# Shaping a minibinder against a corrinoid adenosyltransferase

The starting design is a 66-residue minibinder with three helices, two of which lie against the target, a corrinoid adenosyltransferase from Chloroflexota. Every structure and binding outcome here comes from computation, not measurement.

Target sequence: MFFSRRGDDGFTDLLGGQRLAKESLRIHALGDMDEATSAIGLARALALEADTKAALLHVQKDLYLLMADIATVEGRMAGQQRLAEDAVQQLETIIASFDPRVTIPKEFVATGDSVPGAALDVARAVVRRAERTVTHLFHSGEGANQTMITYLNRLSSLLFGLARFEDTAAGTAPTISKTITQ

Starting design: ESELEEFFEYLVEVLEDFKEKNGDKEDLRELYEYLVKIMLNFADRDEDDRELFEEFKRKLEDIVNN

Backbone model:
Amino acid sequence: MFFSRRGDDGFTDLLGGQRLAKESLRIHALGDMDEATSAIGLARALALEADTKAALLHVQKDLYLLMADIATVEGRMAGQQRLAEDAVQQLETIIASFDPRVTIPKEFVATGDSVPGAALDVARAVVRRAERTVTHLFHSGEGANQTMITYLNRLSSLLFGLARFEDTAAGTAPTISKTITQ
Amino acid sequence: ESELEEFFEYLVEVLEDFKEKNGDKEDLRELYEYLVKIMLNFADRDEDDRELFEEFKRKLEDIVNN
Repeated sequence: MFFSRRGDDGFTDLLGGQRLAKESLRIHALGDMDEATSAIGLARALALEADTKAALLHVQKDLYLLMADIATVEGRMAGQQRLAEDAVQQLETIIASFDPRVTIPKEFVATGDSVPGAALDVARAVVRRAERTVTHLFHSGEGANQTMITYLNRLSSLLFGLARFEDTAAGTAPTISKTITQ
Repeated sequence: ESELEEFFEYLVEVLEDFKEKNGDKEDLRELYEYLVKIMLNFADRDEDDRELFEEFKRKLEDIVNN
């Protein structure tokens, strides 16, 4: 074959085609976590509310601890957890502190109503991708643990609520995605 | 103290082991960059922690460059 269509079906990736090999699963997870930390940092810089900024800074510190745990997933330090034992509970407490101050639309929300809300919605999408990658690492037997997966899941919920909180602070009404489908 | 140094020593081992198992130089440099970010986050404003960080960053650089 003078040129290959096998790359078209995803089978023959030329140079980097082995990036899903077991040794590279950790790099992939670290990369997704690094992007999540950066996206949350952008959202923190853009946030209007001091409480949002404080929550996001707390999360960024936790994400670096998760990265350390991912980096050390195998070898003599495997299973040593740097993320606090109660990190998920602390995150749930933060979520609860915003609950009475957030208006969640009944309809499916289209993102982009405010700058800080949009940044938080982007960060949420990135975190959801990182959760899938960490879940893969956990199921591959590479030692990512259930606490990490649960934390990222709760973080997705926090980011959704913070986006709506910031939309309200910016004085914008949510754009309901139902109008998009009509 | 000893715990931080032991952790940084382990991160060096992580990069060494990766290099031995994977010949992709771009992946090796990418892992190096993530490990440096991790170490920096643990090396707060304490001068001793910063000196430790610089020492171990050089060890990681040697692995990547050789």

Binder helix 1 runs along the target loop from T72 to R82, while helix 2 crosses the target helices carrying I27, D34, Y64 and A68. Each round mutates the working design, the best so far, and is judged against it. Mutations carry forward only when the prediction improves.

## Y10->F and I63->V

Binder Y10, in helix 1, rests on target T72, G75, R76 and M77 and hydrogen-bonds to the E74 backbone. What happens if it loses its hydroxyl while I63, off the interface in helix 3, becomes valine?

Predicted affinity decreases sharply, and the model finds no reliable placement. The lost hydrogen bond is a plausible cause, though valine could also loosen the binder's fold.

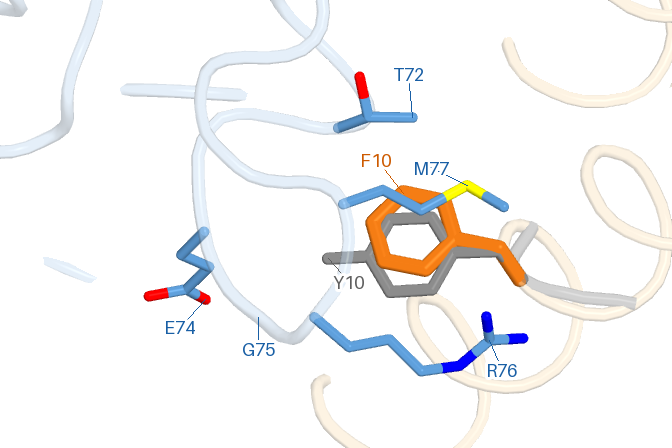
Y10->F overlaid on the earlier pose, with the old side chain gray, the new one orange, and target T72 and E74 to M77 blue. Only one of the repeated predictions is pictured each time, with dashes for its possible hydrogen bonds; the text follows the consensus of the predictions, so the two can differ.

## Y34->N and I38->W

In helix 2, Y34 covers target L30, G31 and D34, and I38 meets target M67 and A68. Can asparagine and tryptophan take their places?

The variant is far less likely to bind, by the model, and has no settled position. Asparagine may leave a hollow, tryptophan may crowd the target helix, or both.

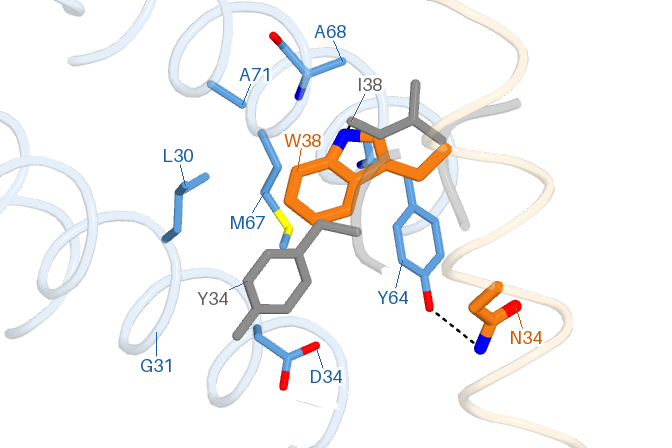
Y34->N and I38->W near target L30, G31, D34, M67 and A68.

## E1->M and N22->S

Neither E1 nor N22, both in binder loops, keeps in touch with the target. Do methionine and serine make a difference there?

The pair is predicted to improve binding and enters the working design. Neither new residue makes a lasting contact, so the interface does not explain the gain.

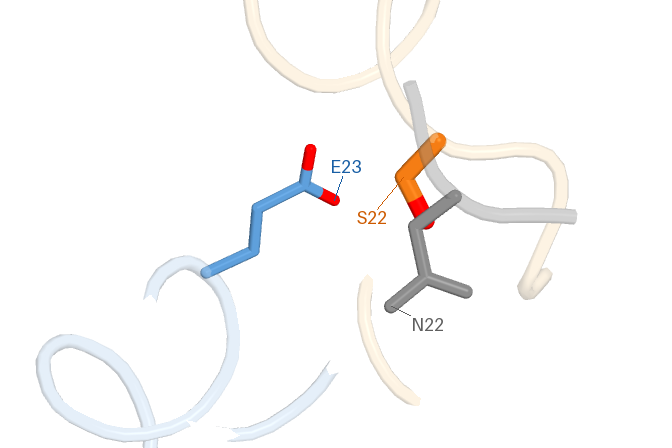
N22->S with target E23.

## E30->G and I38->M

Binder E30 leans on target I27, and I38 on target M67 and A68. How does helix 2 fare with glycine and methionine instead?

These mutations are predicted to weaken binding greatly, leaving the binder's placement uncertain. Glycine may destabilize the helix, and flexible methionine may fit less snugly than branched isoleucine.

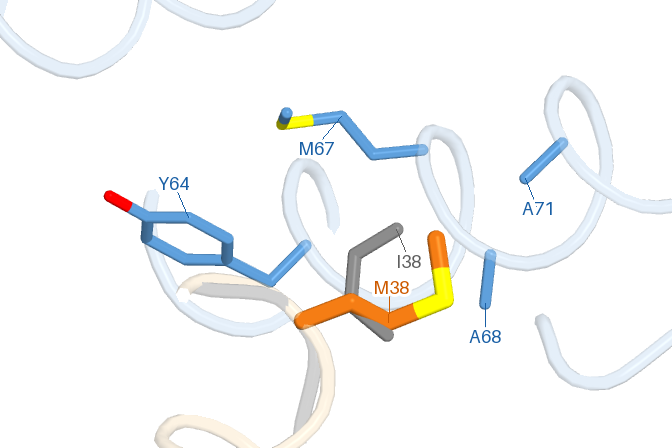
I38->M overlaid on the earlier pose, beside target Y64, M67, A68 and A71.

## E13->Y and K21->V

In helix 1, E13 forms a salt bridge with target R76, and K21 grazes target E23. What if both charges give way, to tyrosine and valine?

Predicted affinity falls steeply, and no dependable complex emerges. Tyrosine's bulk or valine's poor fit to helices could be responsible; this round cannot separate them.

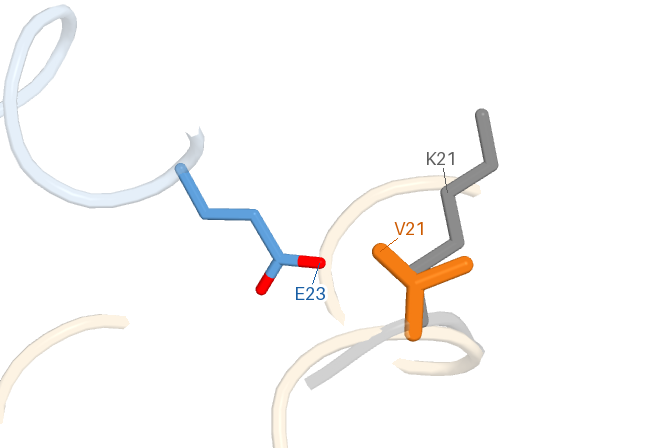
K21->V overlaid on the earlier pose, near target E23.

## E13->G

And if binder E13 alone changes, giving up its bridge to target R76 to become glycine?

This is predicted to boost binding greatly, and G13 is kept. It only brushes target R76 and M77, but the binder shifts. Binder F7 gains target L65, while Y10 trades its packing on target T72 and R76 and its bond to E74 for hydrogen bonds to T72 and the Q80 backbone. Removing the side chain probably lets helix 1 settle differently against the loop.

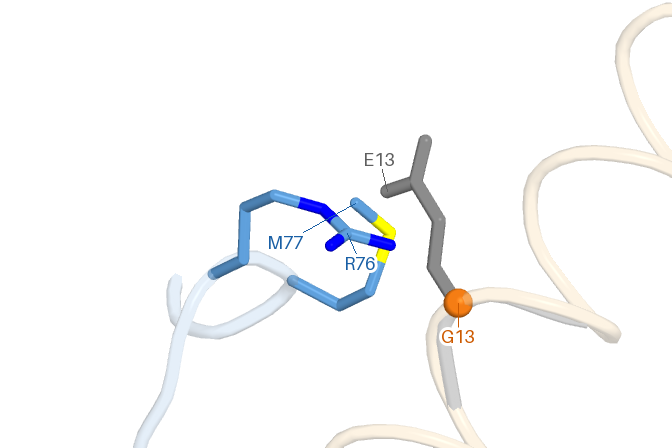
E13->G beside target R76 and M77, with the old binder overlaid on the new pose.

## N41->F

N41, in helix 2, lies against target Y64. Does an aromatic ring suit that spot?

Here it is predicted to impair binding severely. F41 reaches target K61, Y64 and L65, but the binder moves: F7 leaves target L65, and Y10 loses its hydrogen bonds to target T72 and Q80. The local gain seems to cost helix 1 its seating.

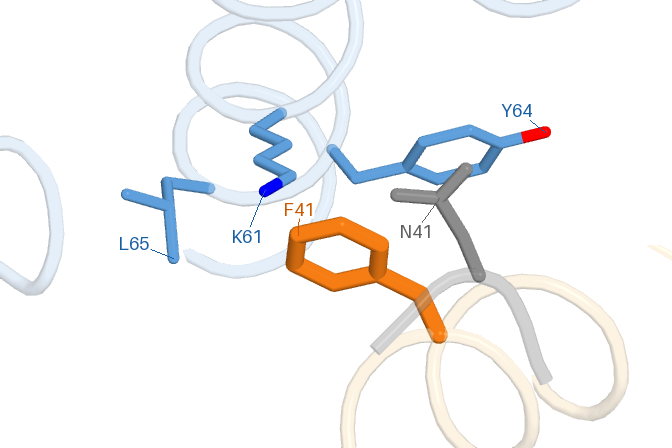
N41->F with target K61, Y64 and L65.

## D27->L

Binder D27, in helix 2, sits on the hydrophobic target I27. What does leucine do in its place?

By the model, the design becomes much less likely to bind. L27 still meets target I27, and binder L31 joins it. Despite some other new packing, binder V14 loses target T72 and M77, and D17 loses target G75, suggesting a poorer fit along the loop.

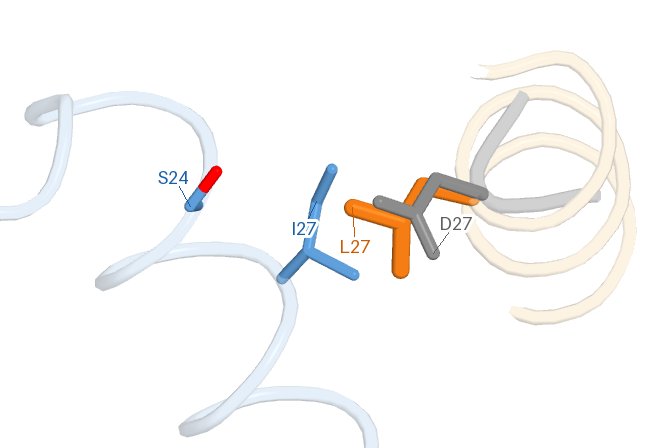
D27->L near target S24 and I27, with the old binder overlaid on the new pose.

## E16->Q and F42->L

E16, in helix 1, pairs with the charge of target R76, while F42, in helix 2, rests on target K61, Y64 and L65. Will glutamine and leucine serve?

Together they are predicted to diminish binding markedly. Q16 loses the salt bridge, L42 scarcely reaches target L65, and binder Y10, V14 and D17 give up loop contacts. Both the charge and the ring may matter.

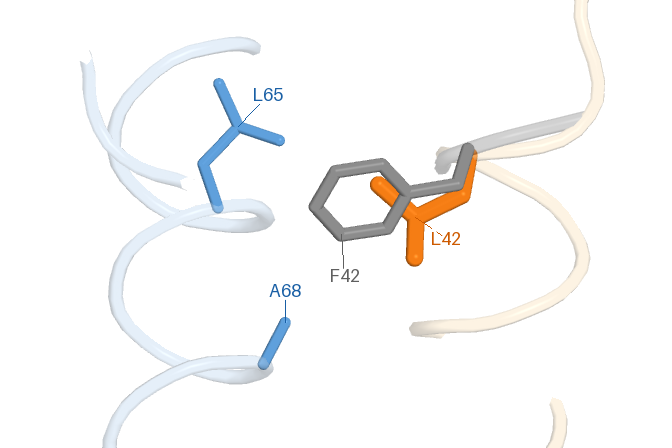
F42->L near target L65 and A68, with the old binder overlaid on the new pose.

## K21->M and Y34->M

Binder K21 now touches target V73 and bridges to E142, while binder Y34 spans target L30, G31, D34 and M67. What if both become methionine?

Predicted affinity decreases drastically, with no clear docking position. Methionine offers neither lysine's charge nor tyrosine's broad face, and either absence could account for this.

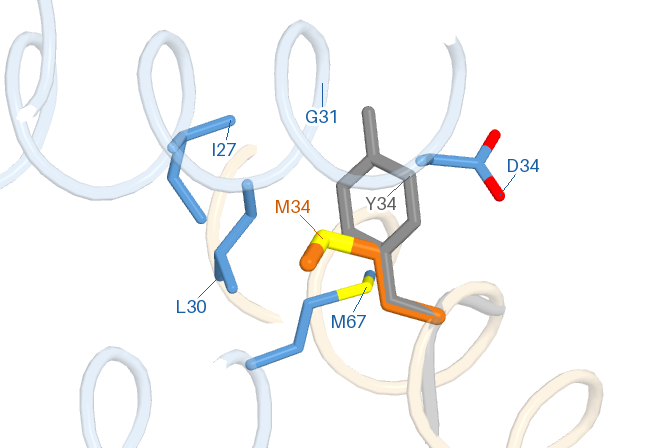
Y34->M overlaid on the earlier pose, among target I27, L30, G31, D34 and M67.

## D17->S and N41->D

D17, in helix 1, nestles against target G75 and R76 and hydrogen-bonds to the R76 and M77 backbone; binder N41 touches target Y64. Are serine and aspartate close enough substitutes?

The pair is predicted to weaken binding severely, and the model cannot place the binder reliably. Serine may be too short to reach the loop backbone, and a charge beside target Y64 may be costly to bury.

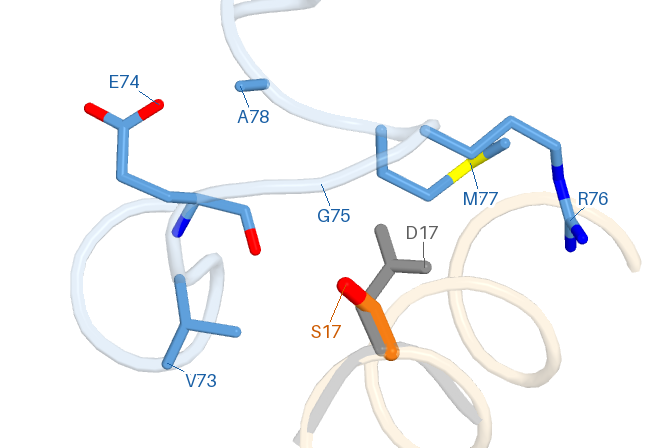
D17->S overlaid on the earlier pose, along target V73 to A78.

## V14->Y and K21->I

V14, in helix 1, tucks against target A71, T72 and M77, and binder K21 engages target V73 and E142. How do tyrosine and isoleucine compare?

This version is far less likely to bind, by the model. The binder shifts: Y14 meets target E23, R26 and A71, hydrogen-bonding to E23, while I21 finds target R19. Binder Y10 loses target Q80, and F7 loses target L65. Tyrosine may be too large for valine's niche, though the lost lysine could contribute.

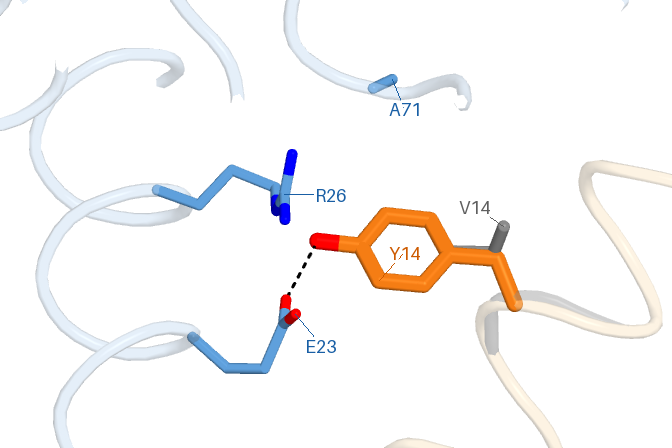
V14->Y with target E23, R26 and A71, the old binder overlaid on the new pose.

## L31->M and N41->F

L31, in helix 2, only skims target I27, L30 and A71, and N41 still rests on target Y64. What comes of methionine at 31 together with phenylalanine at 41?

The combination is predicted to strengthen binding, and both join the working design. M31 packs against the residues leucine skimmed, and F41 lies on target L57, Q60, K61 and Y64. Binder F7 gains target A68, while K21 loses its bridge to target E142.

N41->F alone fared badly in this same background, so methionine makes the difference, perhaps by steadying helix 2 so the ring fits without unseating Y10. Methionine alone is untested.

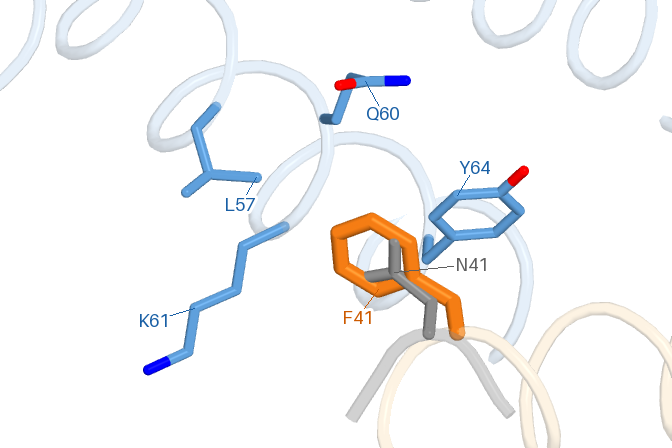
N41->F with target L57, Q60, K61 and Y64.

## I38->T and F42->L

Binder I38 contacts target Y64, M67 and A68, and F42 contacts target K61, Y64 and L65. Can the smaller threonine and leucine cover this patch?

They are predicted to impair binding greatly. T38 retains only target Y64, L42 retains only target K61, and helix 1 rearranges its loop contacts. Lost hydrophobic coverage is the likely reason.

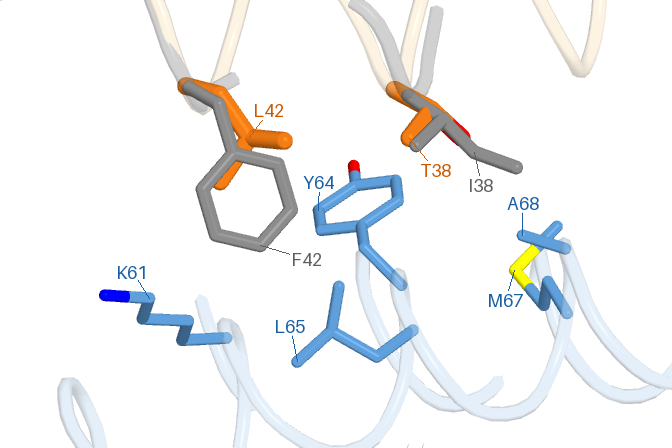
I38->T and F42->L facing target K61, Y64, L65, M67 and A68.

## E54->L and N66->S

E54, in helix 3, and N66, at the binder's end, have no regular target partners. Does it matter if they become leucine and serine?

Predicted affinity is essentially unchanged, so neither is kept. Both new residues also stay off the interface, which probably explains the result.

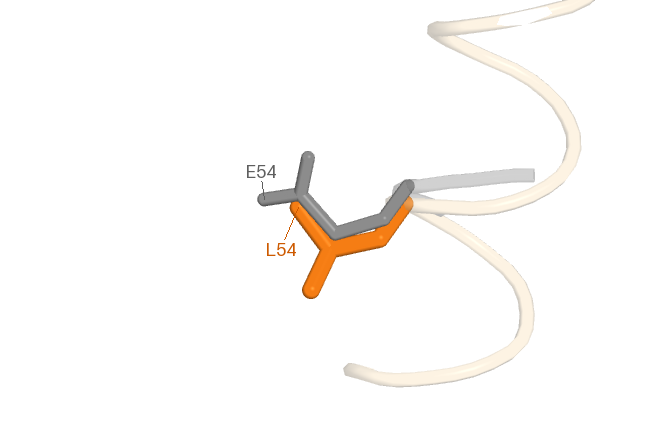
E54->L, with no target residue close enough to draw.

## D27->L alongside M31 and F41

Binder D27 still touches target I27. How does leucine fare now that helix 2 has changed?

The design is about as likely to bind as before, by the model, and D27 stays. L27 spreads over target L20, E23, S24 and I27, and binder D24 picks up target L20. This time V14 and D17 keep their loop contacts, which may be why the earlier penalty disappears.

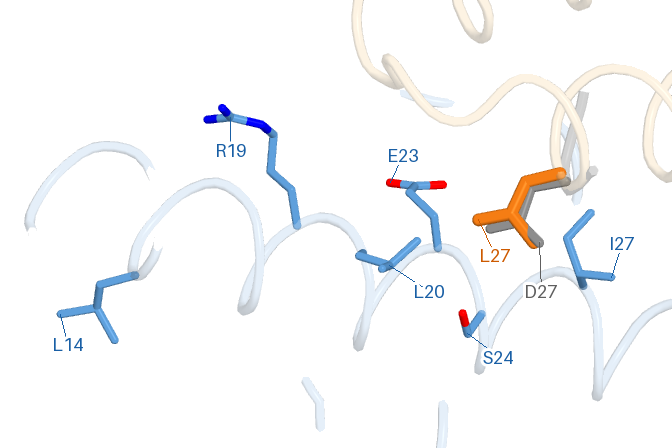
D27->L among target L20, E23, S24 and I27.

## I38->F

Binder I38 fits against target Y64, M67 and A68. What does the larger phenylalanine bring?

It is predicted to diminish binding, so I38 remains. F38 touches the same residues, and contacts alone give no explanation; a flat ring may match this space less well than isoleucine.

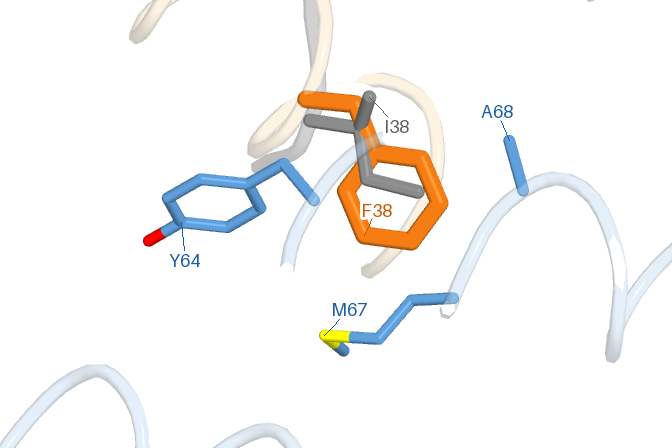
I38->F against target Y64, M67 and A68.

## E16->L and D24->E

Binder E16 bridges to target R76, while D24, in a binder loop, has no consistent partner. What follows if they become leucine and glutamate?

Predicted binding holds about level, and neither is adopted. L16 just grazes target R76, and E24 stays free. Binder K21 regains its bridge to target E142 as E6 loses one to target R82, so gains and losses may offset each other.

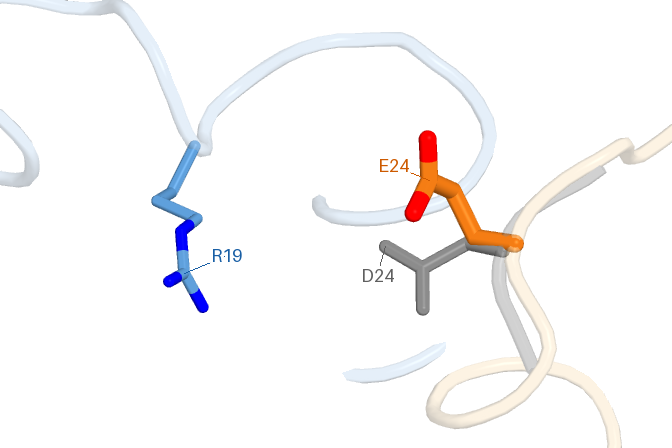
D24->E near target R19.

## The resulting design

The best design overall carries E1->M, E13->G, N22->S, L31->M and N41->F. It is far more likely to bind than the start, by the model, which places it with confidence.

Final design: MSELEEFFEYLVGVLEDFKEKSGDKEDLREMYEYLVKIMLFFADRDEDDRELFEEFKRKLEDIVNN

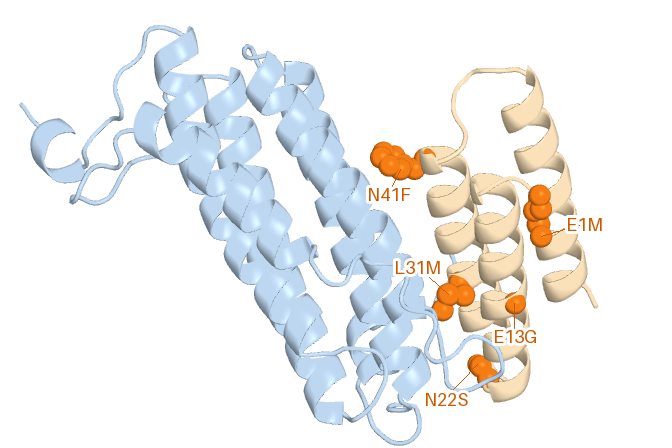
The final complex, with the target pale blue, the binder pale orange and side chains that differ from the start as orange spheres.

## What this target wants

Along the target loop, the predictions favor close fit and specific polar contacts from helix 1. Binder Y10 hydrogen-bonds to target T72 and Q80, D17 holds the target's R76 and M77 backbone, compact V14 tucks against target A71 and T72, and position 13 does best with glycine among the residues tried. Aromatic F7 covers target L65, A68 and R82. The salt bridge from binder E16 appears dispensable.

Across the target helices, they favor well-sized hydrophobic side chains on helix 2: Y34 over target L30 and G31, branched I38 against target M67 and A68, F42 over target Y64 and L65, and F41 when accompanied by M31.

They disfavor bulk at binder positions 14 and 38, smaller side chains at 34 and 42, and changes that strip the hydrogen bonds of Y10 or D17, although most of that evidence comes from paired mutations. Above all, the predictions favor added packing on helix 2 only when helix 1 stays seated on the loop.